The target is a phosphate transport regulator from Clostridia, or possibly one domain of it. Its site is a largely helical surface, rich in acidic side chains, with nonpolar residues among them. The binder is a nanobody (VHH), and both chains are numbered sequentially rather than by an antibody scheme. Every structure and binding effect described here is predicted by computation, not measured.

Target sequence: MARKGENEYFTLFVKMSEVALRTHKMLTEILTDFEPDKLSEQLERLHELESEGDRHTHELMKRVAKDFVTPIERDDIIALGRELDDITDNIEDILIKIYMYNIKSITPEAMDILKVVGQCCEKVNNLVVEFPNFRRSDSIMKDIVEINHLEELGDDLYIQAFRSLYAKGGDPLEVIAWSEVYRQLEKCCDTCEHAADVVECVIVKNT

Starting binder: QVQLQESGGGLVQAGGSLRLSCAASGNTRRVRVVGWYRQAPGKEREFVAAINRRGYTSYADSVKGRFTISRDNAKNTVYLQMNSLKPEDTAVYYCASYLLGYWGQGTQVTVSS

Backbone model:
Amino acid sequence: MARKGENEYFTLFVKMSEVALRTHKMLTEILTDFEPDKLSEQLERLHELESEGDRHTHELMKRVAKDFVTPIERDDIIALGRELDDITDNIEDILIKIYMYNIKSITPEAMDILKVVGQCCEKVNNLVVEFPNFRRSDSIMKDIVEINHLEELGDDLYIQAFRSLYAKGGDPLEVIAWSEVYRQLEKCCDTCEHAADVVECVIVKNT
Amino acid sequence: QVQLQESGGGLVQAGGSLRLSCAASGNTRRVRVVGWYRQAPGKEREFVAAINRRGYTSYADSVKGRFTISRDNAKNTVYLQMNSLKPEDTAVYYCASYLLGYWGQGTQVTVSS
Repeated sequence: MARKGENEYFTLFVKMSEVALRTHKMLTEILTDFEPDKLSEQLERLHELESEGDRHTHELMKRVAKDFVTPIERDDIIALGRELDDITDNIEDILIKIYMYNIKSITPEAMDILKVVGQCCEKVNNLVVEFPNFRRSDSIMKDIVEINHLEELGDDLYIQAFRSLYAKGGDPLEVIAWSEVYRQLEKCCDTCEHAADVVECVIVKNT
Repeated sequence: QVQLQESGGGLVQAGGSLRLSCAASGNTRRVRVVGWYRQAPGKEREFVAAINRRGYTSYADSVKGRFTISRDNAKNTVYLQMNSLKPEDTAVYYCASYLLGYWGQGTQVTVSS
């Protein structure tokens, strides 16, 4: 079991991944009962979650600069922290783009990709919860493999959504807007995979 | 399937340099974290360095500052630049995707005094 000070780093990773999960859940609720006239208010609520994540990131960076001993290399702490923080930012950016492009209705394809984003976020949370035990845990490796699989699924859904968008055609402004939103959705899966890749690097170095 | 092939090994004098290459072929999308490992005769295989798709790197303490791992994703190739080589660096060097269980056949590095 890690020392109390070392547990604070792993606790912060968990808090950051939990913010990402809560941000995804709020976004899903917003898009399920989509009300374009309320987007500005909903952006403010979602941004409060992003601000909570930023405070955890700030605490992490402050501790890594100050602490004499860390449970893993400082560069690994910084790299993982940045990837976890980016997950929340990238989820928020989905709603920002929906607002910026004045989107009035949400496609079923977007909700399909968003579901996969949620699955990625859940597996990242499982991963960081088990991370203090990485030297002994087989479950971390399985979670990394599943995140890679989910990212492939998200990429496949993104490709299908993009093809469907161009096959329907129609208003070029709508095509541009949805191209960018679908791209942002896929980016969220990719960021979860990047977090898992940092963890994989830590594991291979220490085993 | 994924295949990994090392190249660039050889004989070098102590203090010299070598650059190893690891070319990936097949379903290379699955090759995410690539590591270099080495095994001297009669010894266990040991970790040398690893790199992920974004270029984040990890090194064994014994090679930090002397070895540099890098990656060209367009070529599906990972490199190990080995500088200031010492006789104890003599080994067969393997590249691997450890998580997926894919290993190359190895390339011999011999550092003479």

In the starting complex, arginines in the binder's CDR1 and CDR2 form salt bridges with target carboxylates. Binder Val33 lies against target Asp197, Glu200 and Cys201, while Tyr56 reaches target Asp75, Asp76 and Ala79. From CDR3, Tyr98 and Leu99 cover the area around target Met141, and framework Phe47 rests on target Val204 and Lys205. All substitutions are in the binder, and each variant is built on and compared with the current lead, initially the starting design.

The variant carrying Tyr98Lys, in CDR3, is predicted to outperform the starting design in binding. The tyrosine packs against target Met141 and Val204. The lysine gives up Met141, keeps Val204 and hydrogen-bonds to the backbone of target Thr207, while the backbone of binder Tyr59 gains a hydrogen bond to target Lys205. A flexible chain with a polar tip may suit this spot better than a ring. This variant becomes the current lead.

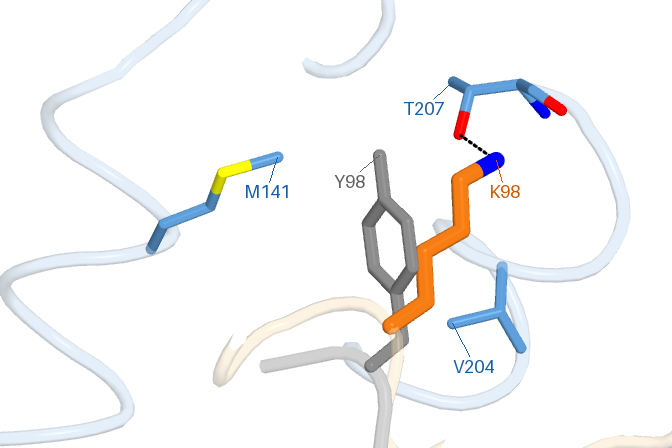
Tyr98Lys is shown with the old side chain in gray, the new one in orange, and target Met141, Val204 and Thr207 in blue. Throughout, dashed lines are the polar contacts of just the one model drawn; the text counts only contacts that most of the models share.

The model estimates that Arg32Phe/Leu100Asn greatly diminishes binding. In the lead, CDR1 Arg32 hydrogen-bonds to target Asn148 and forms salt bridges with Glu151 and Glu193, while CDR3 Leu100 only grazes target Val145. The variant cannot be placed reliably on the target, so its new contacts are unknown. An aromatic ring may sit poorly among carboxylates, but the loss cannot be assigned to either substitution, and neither is kept.

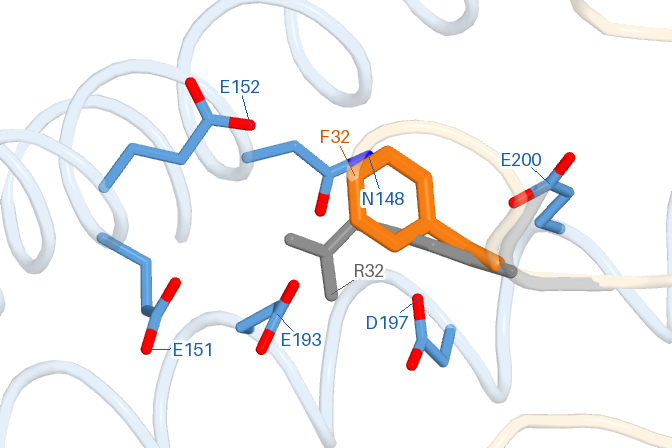
Arg32Phe is shown with target Asn148, Glu151, Glu193 and Asp197.

According to the model, Ser58Arg in CDR2 likely weakens binding severely. The serine makes only slight contact with target Lys205. The arginine forms salt bridges with target Glu73 and Asp76 and packs against Asp75, Asp76 and Lys205. These added contacts do not explain the decline, although a long cationic side chain may be hard to accommodate beside Lys205. The lead is unchanged.

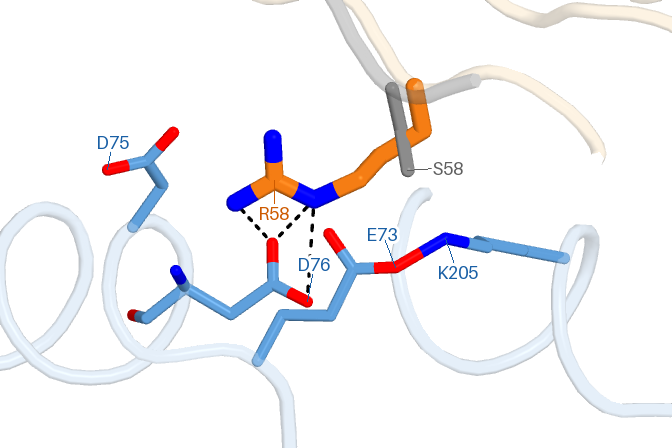
Ser58Arg is shown with target Glu73, Asp75, Asp76 and Lys205.

With Leu100Thr, the binder is predicted to underperform the current lead. The leucine's light touch on target Val145 disappears. Binder Arg32 gains a salt bridge to target Glu152, but Lys98 leaves target Val204 and Tyr59 loses its backbone hydrogen bond to target Lys205. Leu100 may therefore help position the binder despite its slight direct contact, and it is retained.

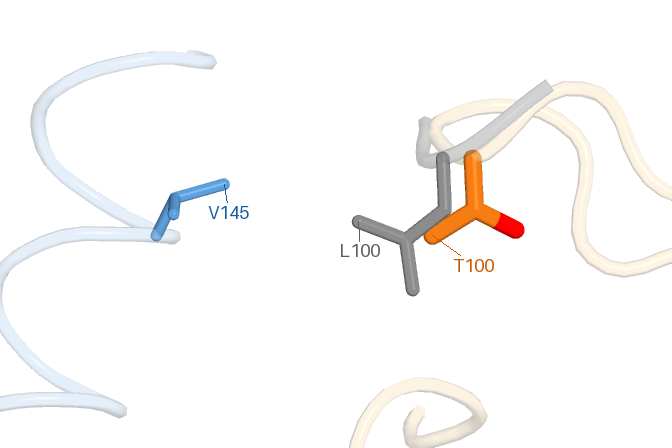
Leu100Thr is shown with target Val145.

By the model's estimate, Thr57Ala/Ser58Asn in CDR2 boosts binding. Neither threonine nor alanine at position 57 contacts the target consistently. Where Ser58 only brushes target Lys205, the asparagine packs against it and hydrogen-bonds to the backbone of target Cys201. Binder Arg29 meanwhile loses its packing on target Glu152. A compact amide appears to fit here, but the gain belongs to the pair, and both substitutions enter the lead.

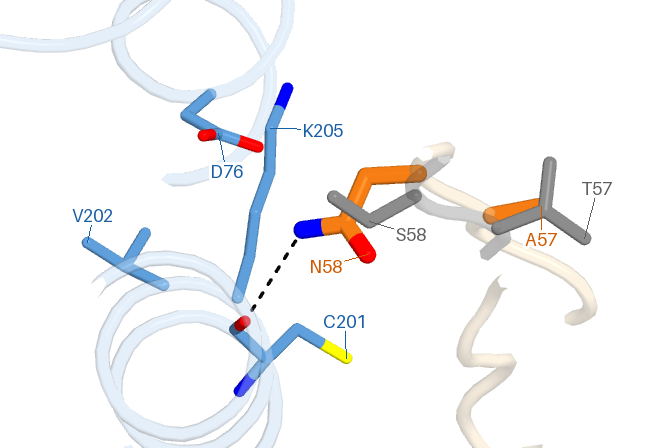
Thr57Ala/Ser58Asn is shown with target Asp76, Cys201, Val202 and Lys205.

The model indicates that Asn52Ser, also in CDR2, likely enhances binding. The asparagine lightly touches target Asp197, Val198 and Cys201, and the serine keeps only the slight contacts with Asp197 and Cys201. Binder Tyr56 now packs on target Val198 and leaves Asp75, and binder Asn58 packs on Cys201. The smaller residue may let its neighbors settle closer, even though binder Arg53 loses salt bridges to target Glu193 and Asp197. This variant becomes the current lead.

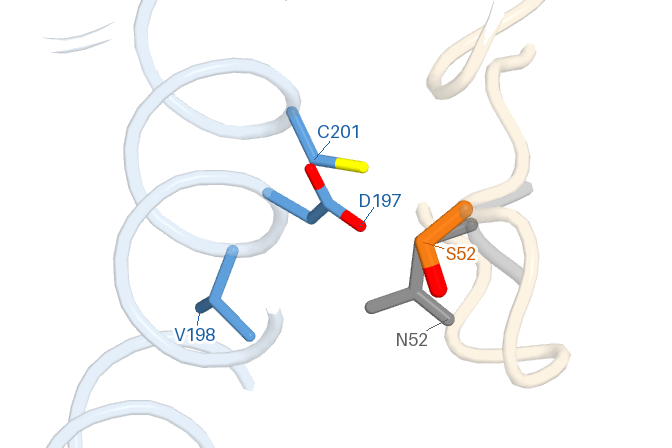
Asn52Ser is shown with target Asp197, Val198 and Cys201.

The variant carrying Leu99Pro, in CDR3, is expected to bind far more weakly than the current lead. The leucine spans target Met141, Ile144, Val145 and Glu200, whereas proline reaches only Met141 and Glu200. The loss of hydrophobic coverage is a plausible cause, and proline may also distort the loop. New salt bridges from binder Arg53 to target Asp190 and Glu193 do not compensate, and Leu99 stays.

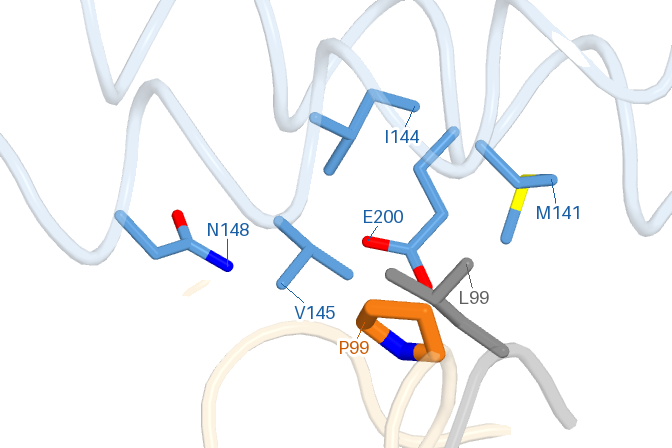
Leu99Pro is shown with target Met141, Ile144, Val145 and Glu200.

The model estimates that Arg30Gly in CDR1 leaves binding essentially unchanged. The arginine packs against target Glu152 and forms a salt bridge with it, while glycine merely grazes target Asn148. The ion pair seems to contribute little, perhaps because water solvates the separated charges about as well. The lead keeps Arg30.

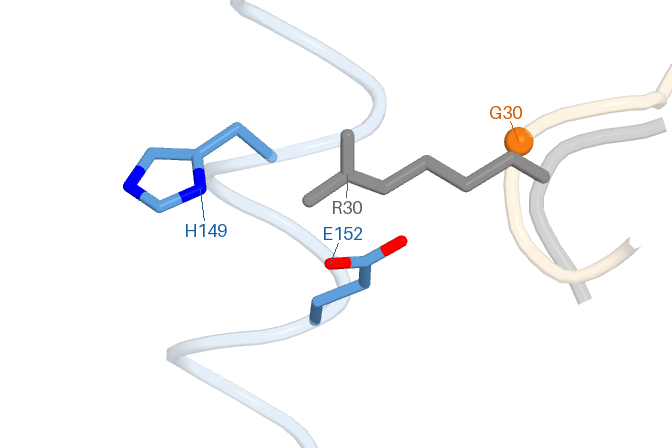
Arg30Gly is shown with target His149 and Glu152.

According to the model, Ala50Leu in CDR2 likely diminishes binding. The alanine just reaches target Val204, whereas leucine packs against Cys201, Val204 and Lys205, and the binder shifts on the target. Binder Arg30 loses its salt bridge to target Glu152, and Arg32 trades target Glu193 for Glu200. The extra bulk appears to displace the binder from a better fit, so Ala50 is retained.

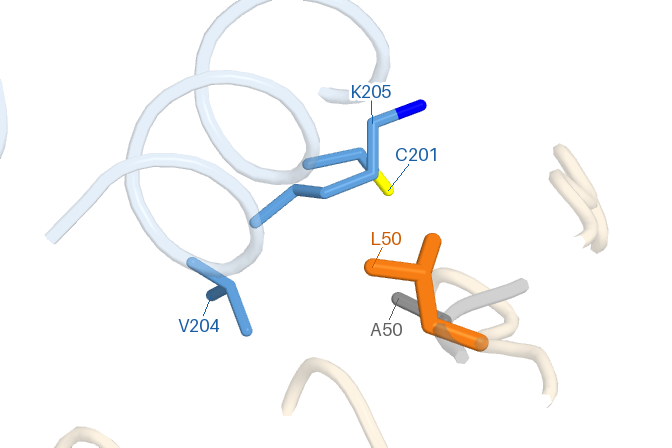
Ala50Leu is shown with target Cys201, Val204 and Lys205.

With Arg54Gly in CDR2, the binder roughly matches the current lead in predicted binding. The arginine forms a salt bridge with target Glu83 and both packs against and hydrogen-bonds to target His194. Glycine has no persistent contact, which suggests that these interactions add little net stability. The substitution is not adopted.

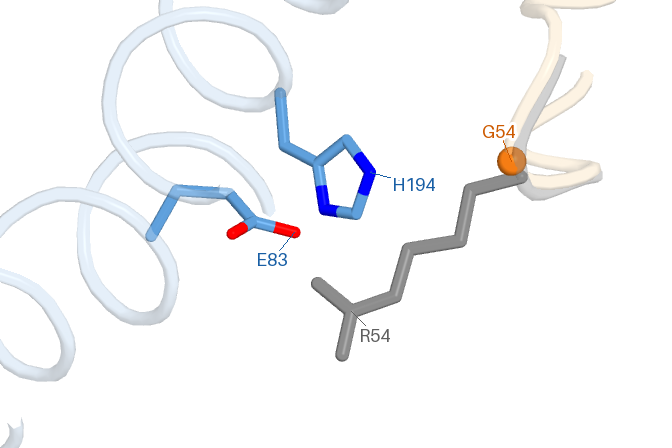
Arg54Gly is shown with target Glu83 and His194.

By the model's estimate, Arg54Asp makes little difference to binding. Aspartate keeps the packing on target His194 but loses the hydrogen bond and salt bridge, and it places a negative charge near target Glu83 and Asp197. Tolerance of both side-chain removal and charge reversal suggests that position 54 is loosely constrained. The lead again keeps its arginine.

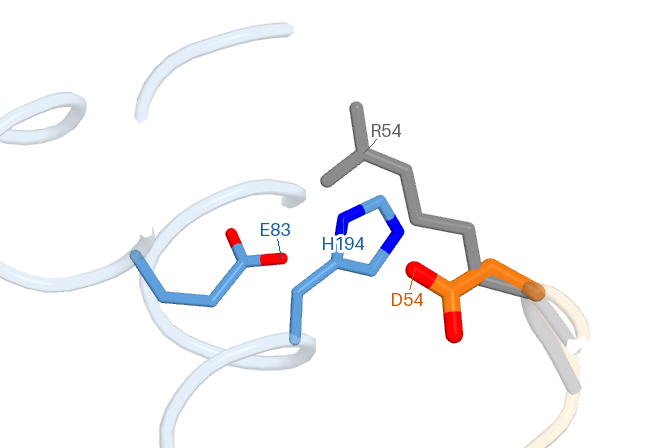
Arg54Asp is shown with target Glu83 and His194.

The model indicates that Arg32Ala likely has no appreciable effect on binding. Salt bridges to target Glu193 and Asp197 give way to faint contacts with Asn148, Asp197 and Glu200. Binder Arg53 picks up the salt bridge to Glu193 and a hydrogen bond to Asn148, possibly compensating. Loss of the arginine alone is thus unlikely to explain the Arg32Phe/Leu100Asn result, though that variant had an earlier background. The lead is unchanged.

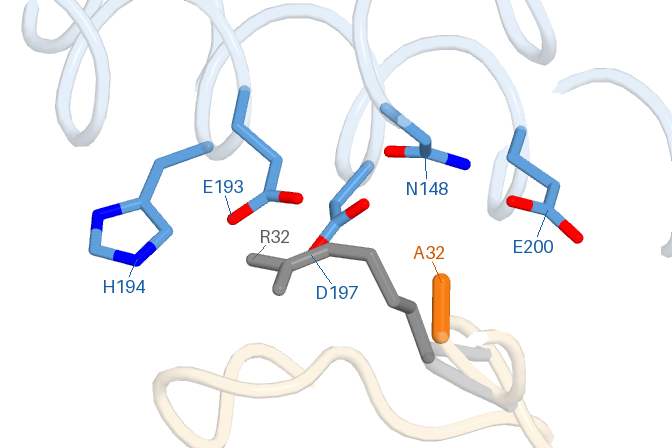
Arg32Ala is shown with target Asn148, Glu193, Asp197 and Glu200.

The variant carrying Val33Asn, in CDR1, is predicted to fall far below the current lead in binding. The valine packs against target Asp197, Glu200 and Cys201. Asparagine hydrogen-bonds to Glu200 and the Asp197 backbone but loses Cys201. Binder Arg32 also leaves Asp197, and Tyr59 loses its hydrogen bond to target Lys205. Despite its acidic neighbors, this position seems to need a close nonpolar fit, and Val33 stays.

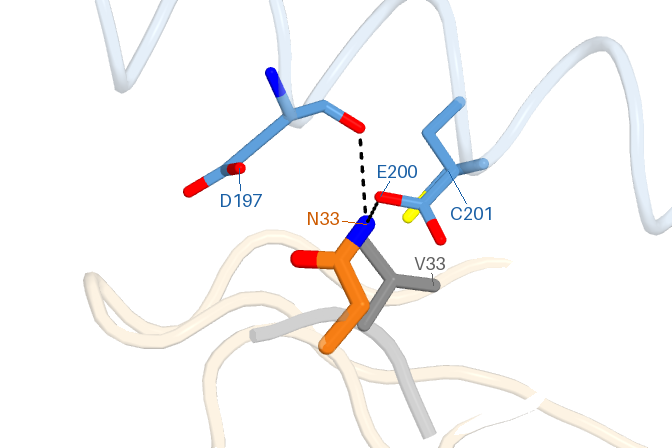
Val33Asn is shown with target Asp197, Glu200 and Cys201.

The model estimates that the reversion Asn58Ser leaves binding about the same. The hydrogen bond to the backbone of target Cys201 disappears, and the serine only brushes target Asp76, Cys201 and Lys205. Asparagine is therefore dispensable in this background. Thr57Ala may have contributed to the earlier paired gain, but it is never tested alone. The lead retains Asn58.

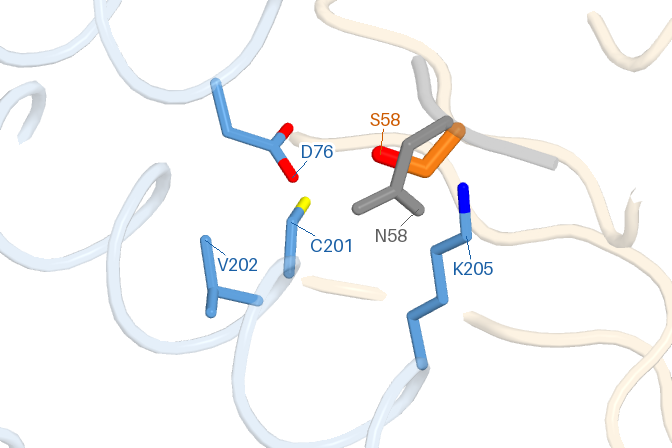
Asn58Ser is shown with target Asp76, Cys201, Val202 and Lys205.

According to the model, Arg30Tyr likely has little effect on binding. The tyrosine replaces the salt bridge to target Glu152 with a hydrogen bond and packs against target Asn148 and His149. With arginine, glycine and tyrosine performing alike, position 30 appears indifferent to size and positive charge. The substitution is not carried forward.

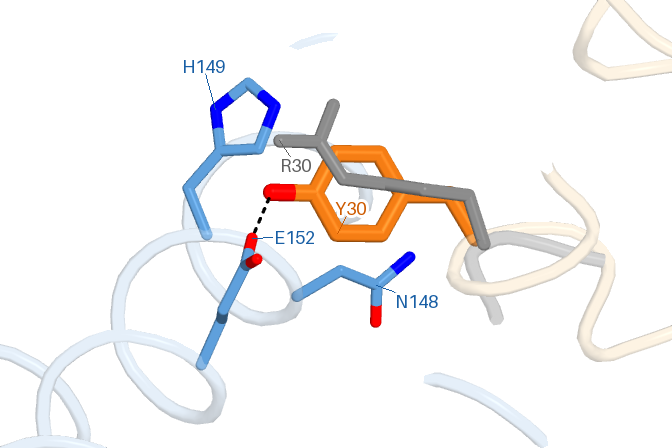
Arg30Tyr is shown with target Asn148, His149 and Glu152.

With Arg29Gly/Val33Ile in CDR1, the binder is expected to underperform the current lead by a wide margin. Glycine loses the arginine's packing on target Glu152. Isoleucine keeps target Glu200 and Cys201 but exchanges Asp197 for Val204. Binder Arg30 and Arg32 lose salt bridges, while Arg54 gains others. Crowding at position 33 or a looser loop could be responsible, but the two effects are not separated, and neither substitution is kept.

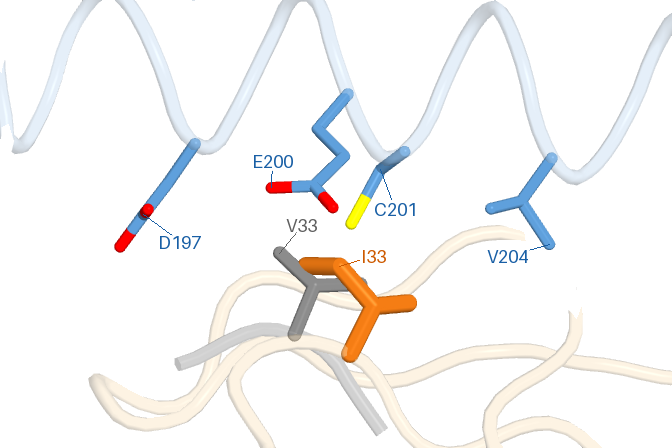
Val33Ile is shown with target Asp197, Glu200, Cys201 and Val204.

By the model's estimate, Ile51Phe/Leu99Val diminishes binding. At CDR2 position 51, both residues make only marginal contact with target Cys201. At position 99, valine keeps target Met141 and Glu200 but, like proline, misses Ile144 and Val145. This is consistent with a need for leucine's reach, although the phenylalanine may also contribute. The lead is unchanged.

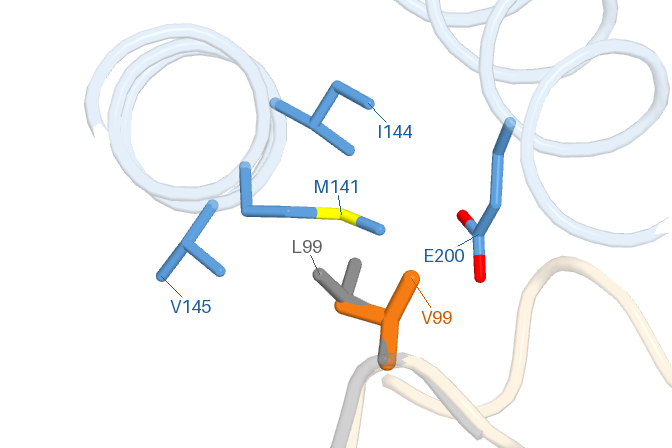
Leu99Val is shown with target Met141, Ile144, Val145 and Glu200.

The model indicates that Arg53Leu in CDR2 likely leaves binding much as it is. Both side chains only graze target Asp197, so the arginine's charge appears to contribute little in the current lead. The substitution is not adopted.

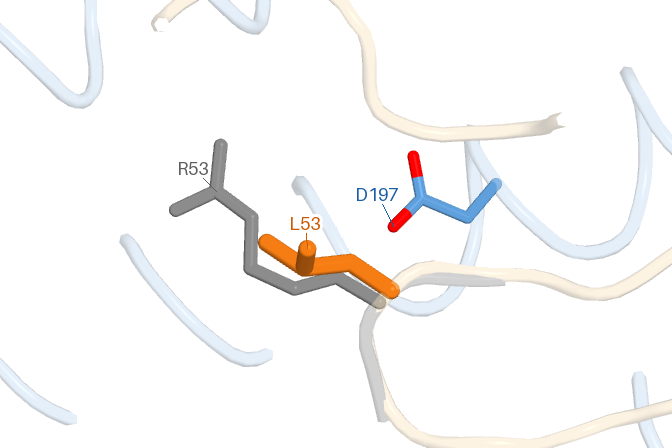
Arg53Leu is shown with target Asp197.

The best design overall carries Asn52Ser/Thr57Ala/Ser58Asn/Tyr98Lys. It is predicted to bind far better than the starting design, and its interface is modelled with confidence.

Final binder: QVQLQESGGGLVQAGGSLRLSCAASGNTRRVRVVGWYRQAPGKEREFVAAISRRGYANYADSVKGRFTISRDNAKNTVYLQMNSLKPEDTAVYYCASKLLGYWGQGTQVTVSS

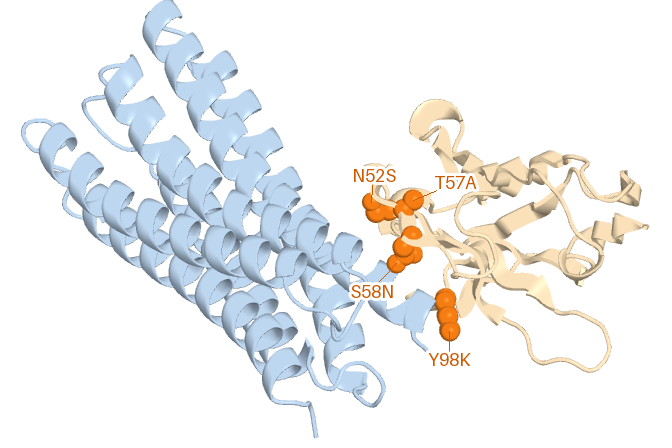
The final complex is shown with the target in pale blue, the binder in pale orange, and the side chains that differ from the start as orange spheres.

For this target, the predictions favor close nonpolar fit over additional salt bridges. The interface appears to rest on binder Leu99, covering target Met141, Ile144 and Val145, and on binder Val33, set against target Asp197, Glu200 and Cys201. Leucine is also favored at binder position 100, and lysine over tyrosine at 98. Small residues suit CDR2, with alanine at 50, serine at 52, and asparagine or serine at 58 alongside Ala57. Binder Phe47 and Tyr56 make contacts in both the starting and final complexes, but their importance is untested.

Although the site is acidic, binder arginines 30, 32, 53 and 54 can each be replaced individually with little predicted cost. The predictions argue against a polar amide at binder position 33, shorter side chains at 99 or 100, added bulk at 50 and arginine at 58, even when the change creates new contacts.